Sequence changes in a minibinder against a bacterial YHS domain-containing protein

The target is a YHS domain-containing protein from Bacteria, possibly a single domain of it.

Target sequence: MIPEWTRLAAANPDTRSTASSTPIFVDNGAAIRGTDPVAYFTEGEPVQGLREFAYEWEGATWLFASAEHRDRFADNPRAYAPQYGGFCAYGLSYGALVSTMPDAWSIVDGKLYLNYSIAIQNQWKEDTTGNIDRANLNWLDLSSK

Starting binder: PSAAFMRLSQIAHERGLSAEELEAMLIRYALENGISLEEARPAIERIVKFKLMVLADREKQRRRANGEPDDDDQ

Backbone model:
Amino acid sequence: MIPEWTRLAAANPDTRSTASSTPIFVDNGAAIRGTDPVAYFTEGEPVQGLREFAYEWEGATWLFASAEHRDRFADNPRAYAPQYGGFCAYGLSYGALVSTMPDAWSIVDGKLYLNYSIAIQNQWKEDTTGNIDRANLNWLDLSSK
Amino acid sequence: PSAAFMRLSQIAHERGLSAEELEAMLIRYALENGISLEEARPAIERIVKFKLMVLADREKQRRRANGEPDDDDQ
Repeated sequence: MIPEWTRLAAANPDTRSTASSTPIFVDNGAAIRGTDPVAYFTEGEPVQGLREFAYEWEGATWLFASAEHRDRFADNPRAYAPQYGGFCAYGLSYGALVSTMPDAWSIVDGKLYLNYSIAIQNQWKEDTTGNIDRANLNWLDLSSK
Repeated sequence: PSAAFMRLSQIAHERGLSAEELEAMLIRYALENGISLEEARPAIERIVKFKLMVLADREKQRRRANGEPDDDDQ
């Protein structure tokens, strides 16, 4: 049985993705503070995206450093999008939706994870596998209606 | 409320999260997930624990920005 308020919360006009029940971390009108998610895989570092290279996906505006990166993302968004909508992977293992910073990133088994801060990222890495397992379960609960 | 919930409430208060805020979070979470307050309590305890970790990290960052020593490091 799905509570009535869950359906009403999913219709929230917030820039989060409400249609797919997949919330996206948005700051200042762009997903993951405007950081190019493809660049983490190609450059191995956070690169700020530009408004001229934007793509709408899952109800959020994603920014890229180049048209090439935008086009790669558009072709297969889930290959580059951060896990958990770009919210803190450690926070998600506790069931919390918490903001992230671009510098606190990891690629594990081909998937991008972000953390609130470097200090929080270091704690998350003490049991990366266990934290990912818990976050995956919590993400299913949060993203379902 | 369980002894574990009351201990978490005390810790949250020490970090600036009031007992009223904690209870409001519990009630909202139970409503959002369609479960009883007792079923919601362990989940809220985990969420509050993480929020306390975030608050401690923010305070450490604030102290560094102001040139103050870190309380938690030694």

All structures and outcomes below are computed predictions, not measurements, and real binding may differ.

(1) The first mutant is N33L+D57I. In the starting binder, N33 on helix 2 has no lasting contact with the target, while D57 on helix 3 hydrogen-bonds to target S117. The mutant is predicted to bind far worse, so the starting design remains the current lead. No reliable binding mode emerges. Isoleucine cannot make the bond to S117, a plausible cause, although N33L may also contribute.

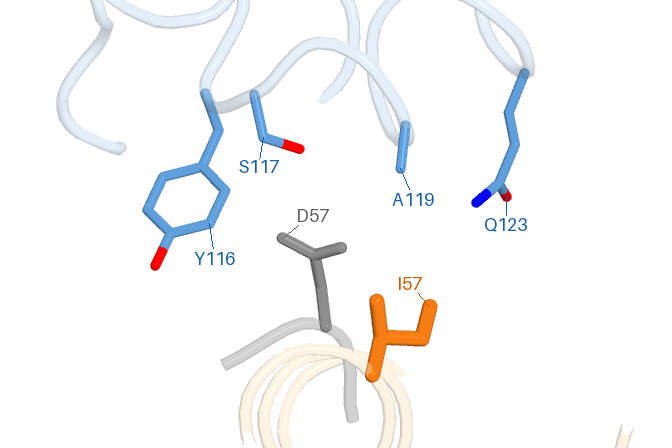
D57I overlaid on the starting pose near target Y116, S117 and A119, with the old side chain gray, the new one orange and target residues blue. Here and below, any dashes link polar atoms that lie close in one sampled model; the text follows the consensus of the predictions, so the two can differ.

(2) E32K+F50S alters helices 2 and 3. Binder E32 only grazes target P3 and T6, whereas F50 lies against target Y90, G91, Y94, V98 and I120. This mutant comes out far ahead in the prediction and becomes the current lead. The binder sits differently, with helix 1 now in the interface; K32 has no persistent contact, and S50 touches only target Y94. The local contacts do not explain the gain, which may stem from the new arrangement and cannot be assigned to either change alone.

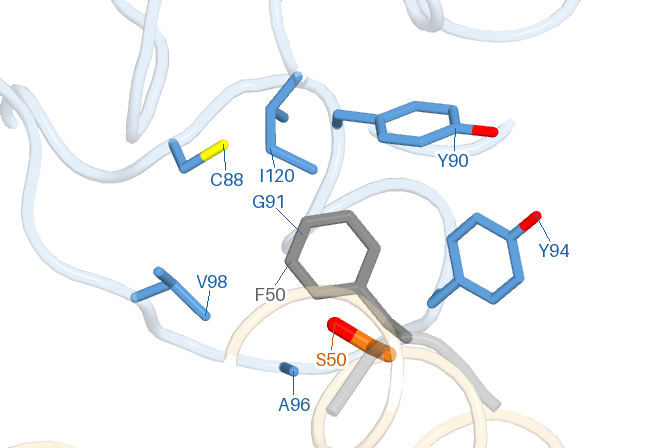
F50S among target Y90, G91, Y94, V98 and I120.

(3) H13F+R15K falls within helix 1. H13 contacts target V98, S99 and Y116 and hydrogen-bonds to the backbone and side chain of S99, while R15 brushes target L8. The pair is predicted to destabilize the complex severely and is dropped. The binder can no longer be placed with confidence. As R15K preserves the charge, the likelier cause is that phenylalanine lacks the ring nitrogens needed to bond with S99.

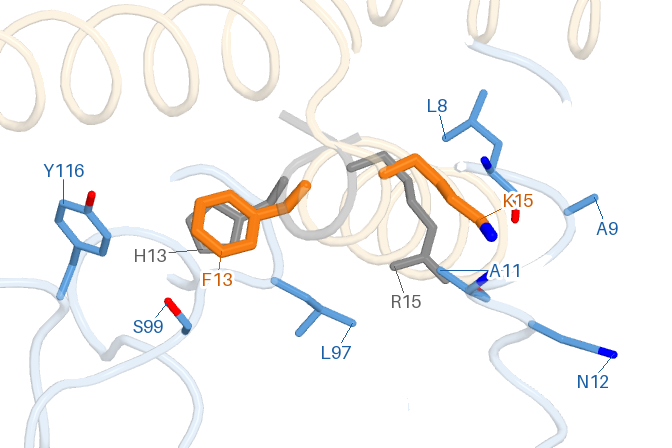
H13F+R15K overlaid on the lead's pose, with target L8, L97, S99 and Y116.

(4) In S9G+Q10V, the original serine rests against target A96 and hydrogen-bonds to the backbone of target L97, and the glutamine lies on target F87 and L97. The modelled interface deteriorates sharply, and the lead is unchanged. No dependable pose is found. Glycine removes the hydroxyl and valine has less reach than glutamine; both are also poorer helix formers, so helix 1 may be weakened.

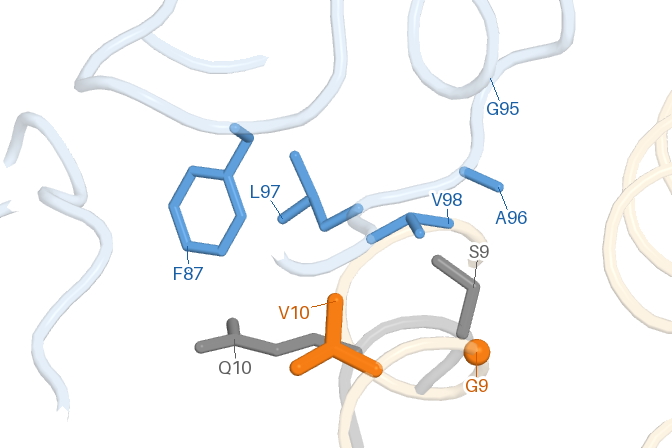
S9G+Q10V superimposed on the lead beside target F87, A96 and L97.

(5) M53F+R58I replaces two helix 3 residues: M53, which leans on target Y90 and Y94, and R58, which just reaches target Y116. The mutant comes out far behind in the prediction and is set aside. The binder shifts, yet F53 and I58 keep the same partners, so the contacts offer no clear explanation. A rigid ring may fit against the tyrosines less easily than flexible methionine.

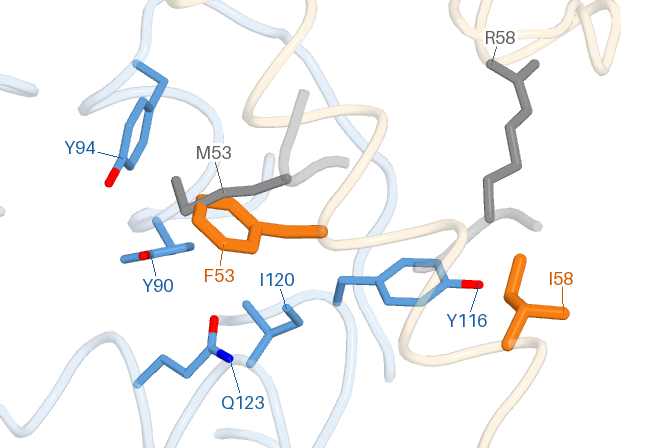
M53F+R58I with target Y90, Y94 and Y116.

(6) The next mutant is P1L+R7F+M53L. In the current lead, the terminal P1 has no stable partner, R7 on helix 1 skims target L97, and M53 contacts target Y90 and Y94. Predicted binding is much worse, and none of the changes is kept. With no trustworthy pose, the cause is uncertain. Branched leucine may suit the tyrosines poorly, or the added hydrophobic residues may disturb the start of helix 1.

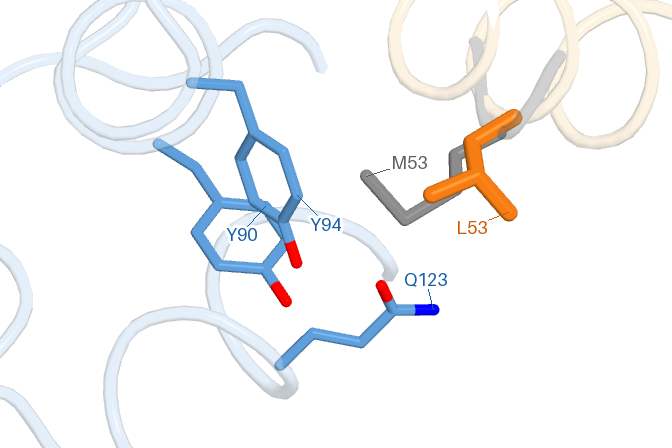
M53L overlaid on the lead's pose near target Y90, Y94 and Q123.

(7) P1L+R15F changes two peripheral binder residues, as P1 makes no regular contact and R15 only grazes target L8. The combination is predicted to destabilize the complex greatly and is discarded. The binder finds no well-defined position, which the loss of such light contact does not explain. An effect on the binder's own structure or surface is possible.

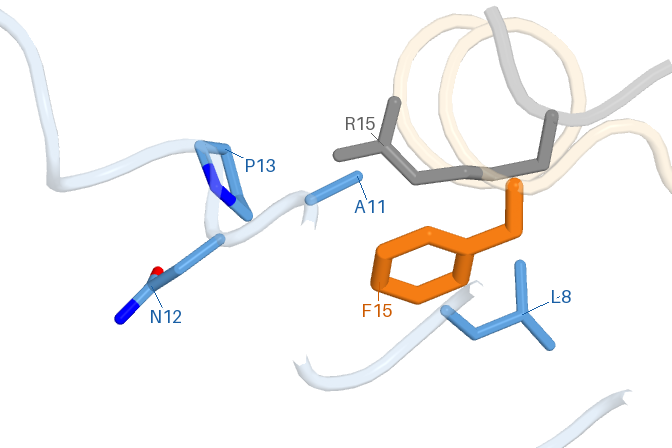
R15F superimposed on the lead near target L8, A11, N12 and P13.

(8) M6Q+I47L involves both contacting helices. M6 on helix 1 nestles among target G95, L97, N138 and L142, and I47 on helix 3 touches target G95. The modelled interface deteriorates heavily, leaving the lead in place. The binder adopts another pose, in which Q6 has no lasting partner and L47 meets target P3 and W5. A polar amide is probably a poor substitute for methionine between the target leucines, though I47L could share the blame.

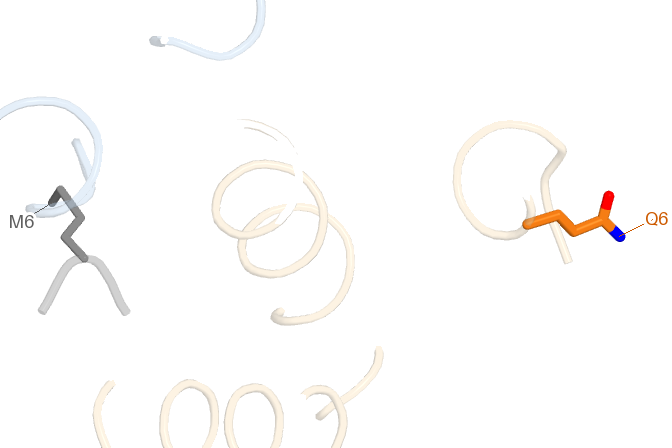
M6Q with the old binder laid onto the new pose, where no target residue is near enough to draw.

(9) R7Y+M53Y+D57V removes R7, in light contact with target L97, and M53, which lies on target Y90 and Y94. It also removes D57, which in the current lead touches target Y116 and I120 and bonds to S117. The mutant is predicted to bind far worse and is not retained. Its placement is unresolved. Valine's inability to bond with S117 and crowding by the larger Y53 are both possible reasons.

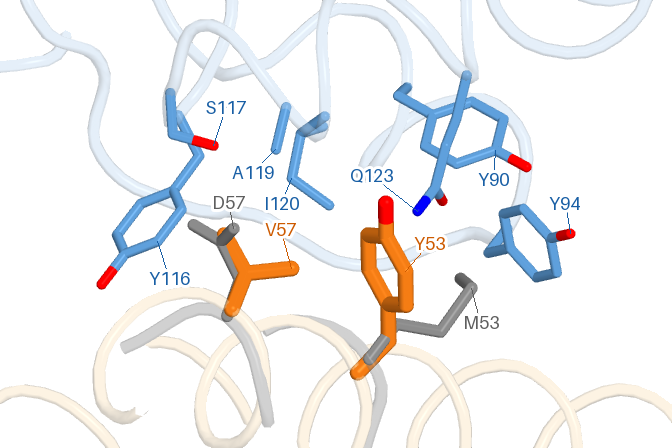
M53Y+D57V overlaid on the lead's pose, with target Y90, Y94, Y116, S117 and I120.

(10) In Q10E+R46K+S50Y, the outgoing Q10 contacts target F87 and L97, while R46 and S50 on helix 3 both rest on target Y94. This mutant falls far behind the current lead in the prediction and is dropped. No convincing pose is obtained, so the effects cannot be traced. A charge beside hydrophobic residues, the loss of arginine's flat guanidinium group next to Y94, or a buried tyrosine hydroxyl could each be costly.

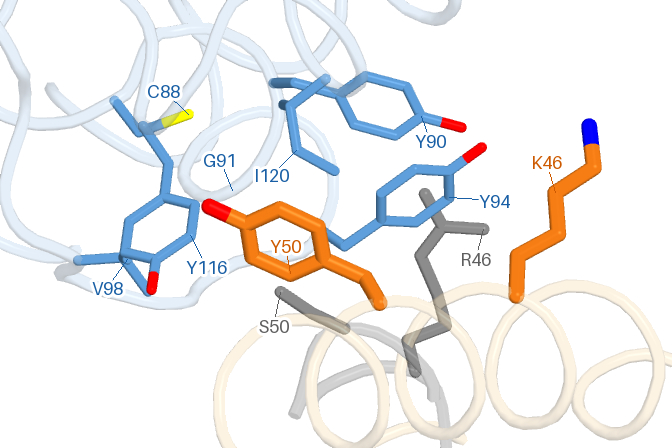
R46K+S50Y with target Y90, G91, Y94, V98 and I120.

(11) R7K+R15Y exchanges the helix 1 arginines, which make only glancing contact with target L97 and L8, respectively. The changes are predicted to destabilize the complex strongly, and the lead stands. The binder lies in a different pose, with neither K7 nor Y15 consistently touching the target. The original contacts seem too slight to account for so large an effect.

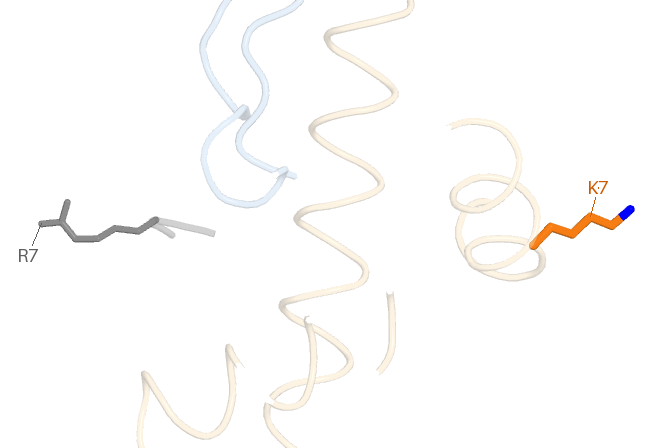
R7K with the old binder superimposed on the new pose and no target residue within drawing distance.

(12) R15S+K49Y+M53I affects R15, at the edge of target L8, and two helix 3 residues: K49, against target Y94, and M53, against target Y90 and Y94. The modelled interface deteriorates greatly, and the mutant is rejected. In its altered pose, Y49 meets target A119, I120 and Q123, and I53 meets Q123. Both positions have left the tyrosines, suggesting that these new contacts are a poor replacement.

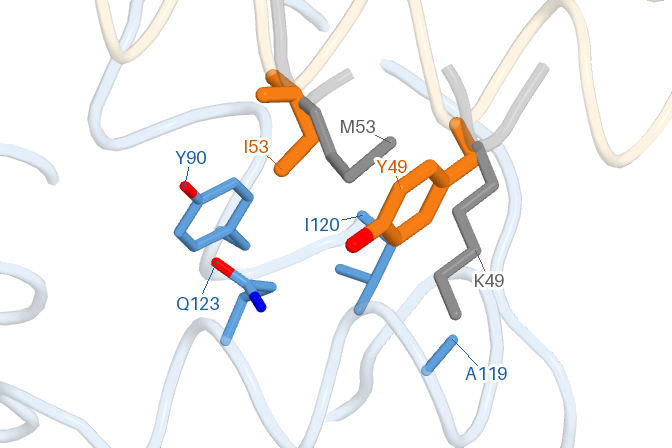
K49Y+M53I with the old binder laid onto the new pose, near target Y90, A119, I120 and Q123.

(13) M6S+R15S+D57M follows. M6 fills the space by target G95, L97, N138 and L142, R15 brushes target L8, and D57 bonds to target S117 while touching Y116 and I120. Binding is predicted to be much worse, so the lead is kept. The bound position is uncertain. Serine is probably too small and polar for the leucine patch, and methionine cannot reproduce aspartate's hydrogen bonding.

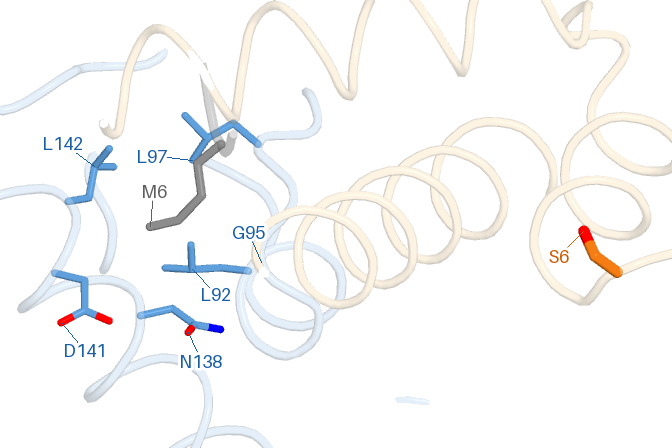
M6S overlaid on the lead's pose among target G95, L97, N138 and L142.

(14) R7L+D57Y replaces the arginine that skims target L97 and the aspartate that sits by target Y116 and I120 and bonds to S117. The mutant comes out far behind in the prediction and goes no further. It has no reliable pose. Like isoleucine, valine and methionine before it, tyrosine at 57 may fail to stand in for a short hydrogen-bond acceptor, though none is tested alone.

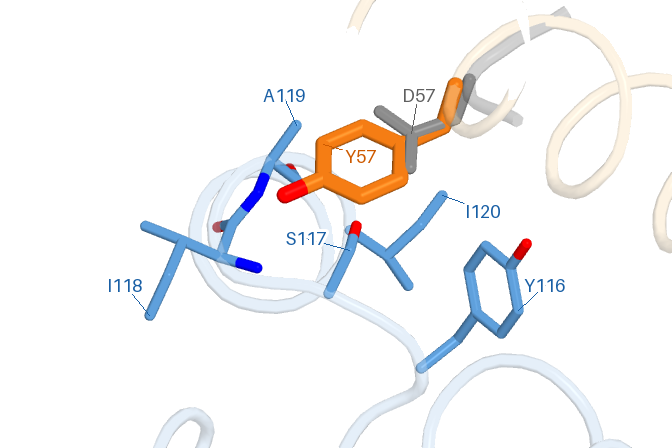
D57Y superimposed on the lead beside target Y116, S117 and I120.

(15) L17K+S50F+R58Q alters L17, a loop residue with no regular target contact, along with S50, which touches target Y94, and R58, which grazes target Y116. The changes are predicted to stabilize the complex greatly, and this mutant becomes the current lead. F50 spreads across target Y90, G91, Y94, V98 and I120, Q58 hydrogen-bonds to target Y116, and K17 stays out of the interface. Binder M53 gains contact with target I120, while binder V54 loses target V98. Filling the hydrophobic hollow and adding a polar bond probably both help. The starting design also has F50, however, so any benefit of the ring seems to depend on its setting.

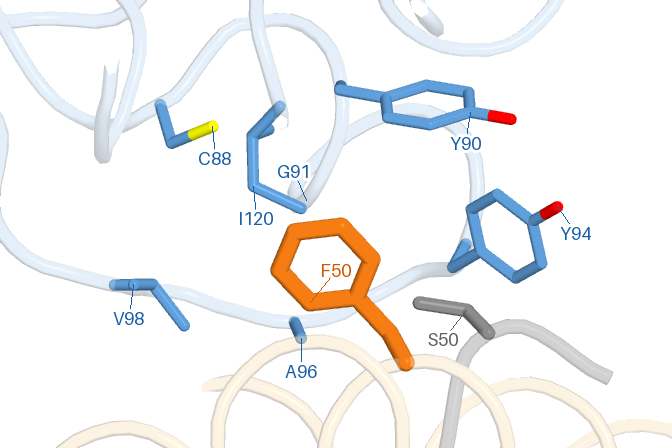
S50F among target Y90, G91, Y94, V98 and I120.

(16) R46S+F50I is made on the new lead, where R46 lies along target Y94 and F50 contacts target Y90, G91, Y94, V98 and I120. The mutant is predicted to bind far worse and is not carried forward. The pose changes, with S46 still on target Y94 and I50 touching target W5 and Y94. Isoleucine may be unable to fill the hollow as the ring does. Yet mutant 2 fares well with serine there, so size alone is no explanation, and R46S may matter too.

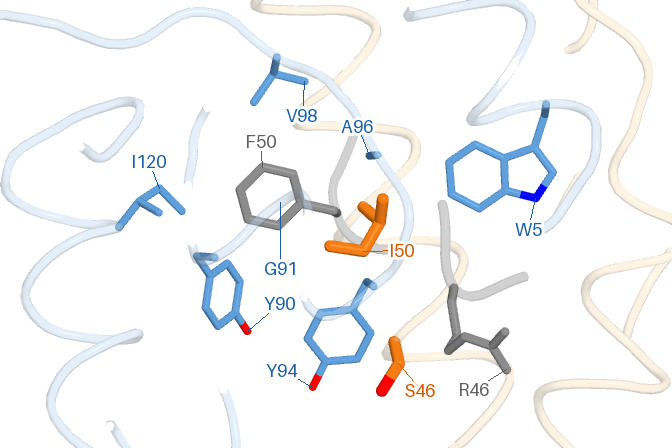
R46S+F50I with target W5, Y90, Y94, V98 and I120.

(17) M6Y+Q10E returns to helix 1, where M6 contacts target G95, L97, N138 and L142, and Q10 contacts target F87 and L97. The mutant comes out about level in the prediction, and the current lead is retained. Y6 keeps methionine's partners, adds target L92, and hydrogen-bonds to target D141 and the backbone of N138. E10 keeps glutamine's partners, while binder P1 loses the contact it has in this lead with target G95 and N138. Gains and losses may cancel. Glutamate is tolerated here, which weakens the case that Q10E alone accounts for mutant 10.

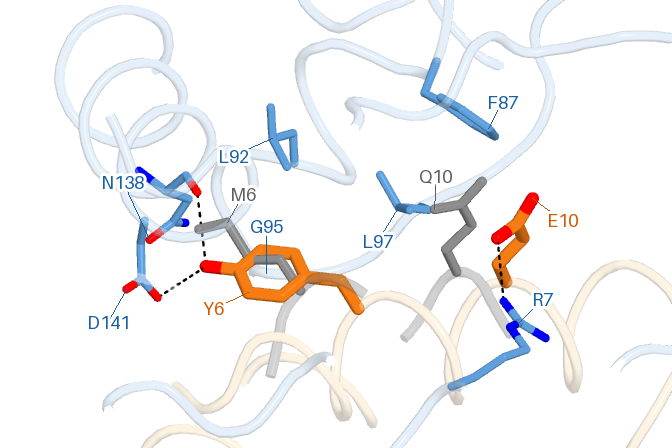
M6Y+Q10E with target F87, L92, L97, N138 and D141.

(18) In Q10M+H13L+P69E, the original Q10 lies on target F87 and L97, H13 contacts target V98, S99 and Y116 and bonds to S99, and the loop residue P69 has no stable partner. The modelled interface deteriorates sharply, and the changes are dropped. M10 keeps the same neighbours, but L13 touches only target V98 and S99, without hydrogen bonds, and binder P1 loses target G95. As in mutant 3, removing histidine's polar ring is the likeliest cause.

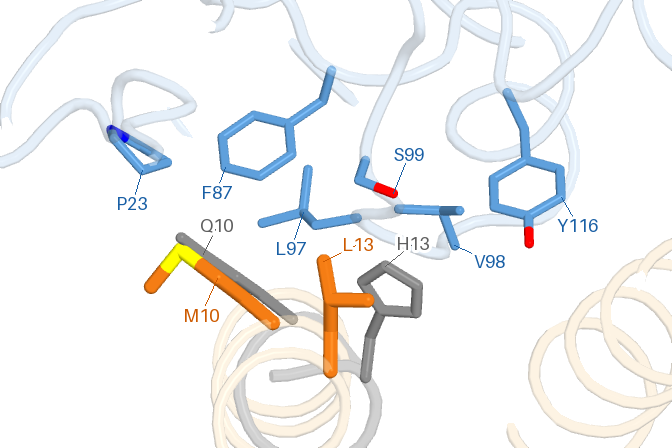
Q10M+H13L with target F87, L97, V98, S99 and Y116.

The best design overall is mutant 15, which is predicted to bind far better than the starting binder. It differs from the start by L17K+E32K+R58Q, position 50 having returned to phenylalanine.

Final binder: PSAAFMRLSQIAHERGKSAEELEAMLIRYALKNGISLEEARPAIERIVKFKLMVLADQEKQRRRANGEPDDDDQ

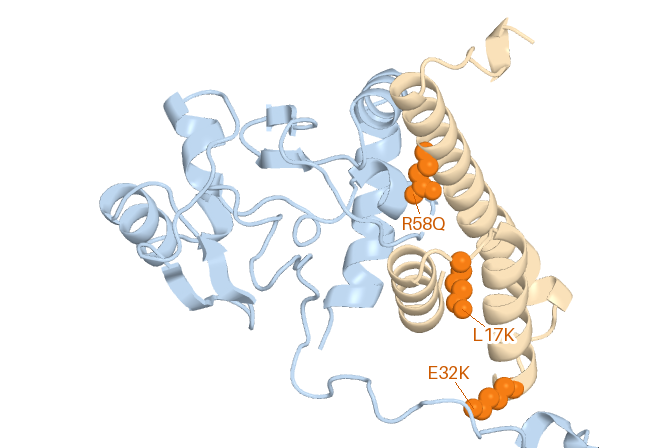
The whole final complex, with the target pale blue, the binder pale orange and side chains that differ from the start as orange spheres.

The predictions favor a binder that engages this target with both helix 1 and helix 3, although every mutant combines changes and the preferences at single positions are therefore inferred. On helix 1, they favor a large, mostly hydrophobic residue at 6, methionine or tyrosine, against target L97 and L142. Serine at 9 bonds to the backbone of target L97, glutamine or glutamate at 10 covers target F87, and histidine at 13 supplies hydrogen bonds to target S99.

On helix 3, the favored arrangement places phenylalanine at 50 in the hollow lined by target Y90, Y94, V98 and I120, with flexible methionine at 53 beside it. The long side chains of binder R46 and K49 lie against target Y94, while I47 and V54 add nonpolar contact with target G95 and Y116. Polar residues complete the site, with aspartate at 57 bonding to target S117 and glutamine at 58 to target Y116.

The predictions disfavor combinations that trade the hydrogen bonds of binder H13 or D57 for hydrophobic bulk, put serine or glutamine at 6, or give position 53 a branched or aromatic side chain. Binder R7 and R15 also call for caution, since every mutant that alters either falls far behind in the prediction despite the light contacts being replaced.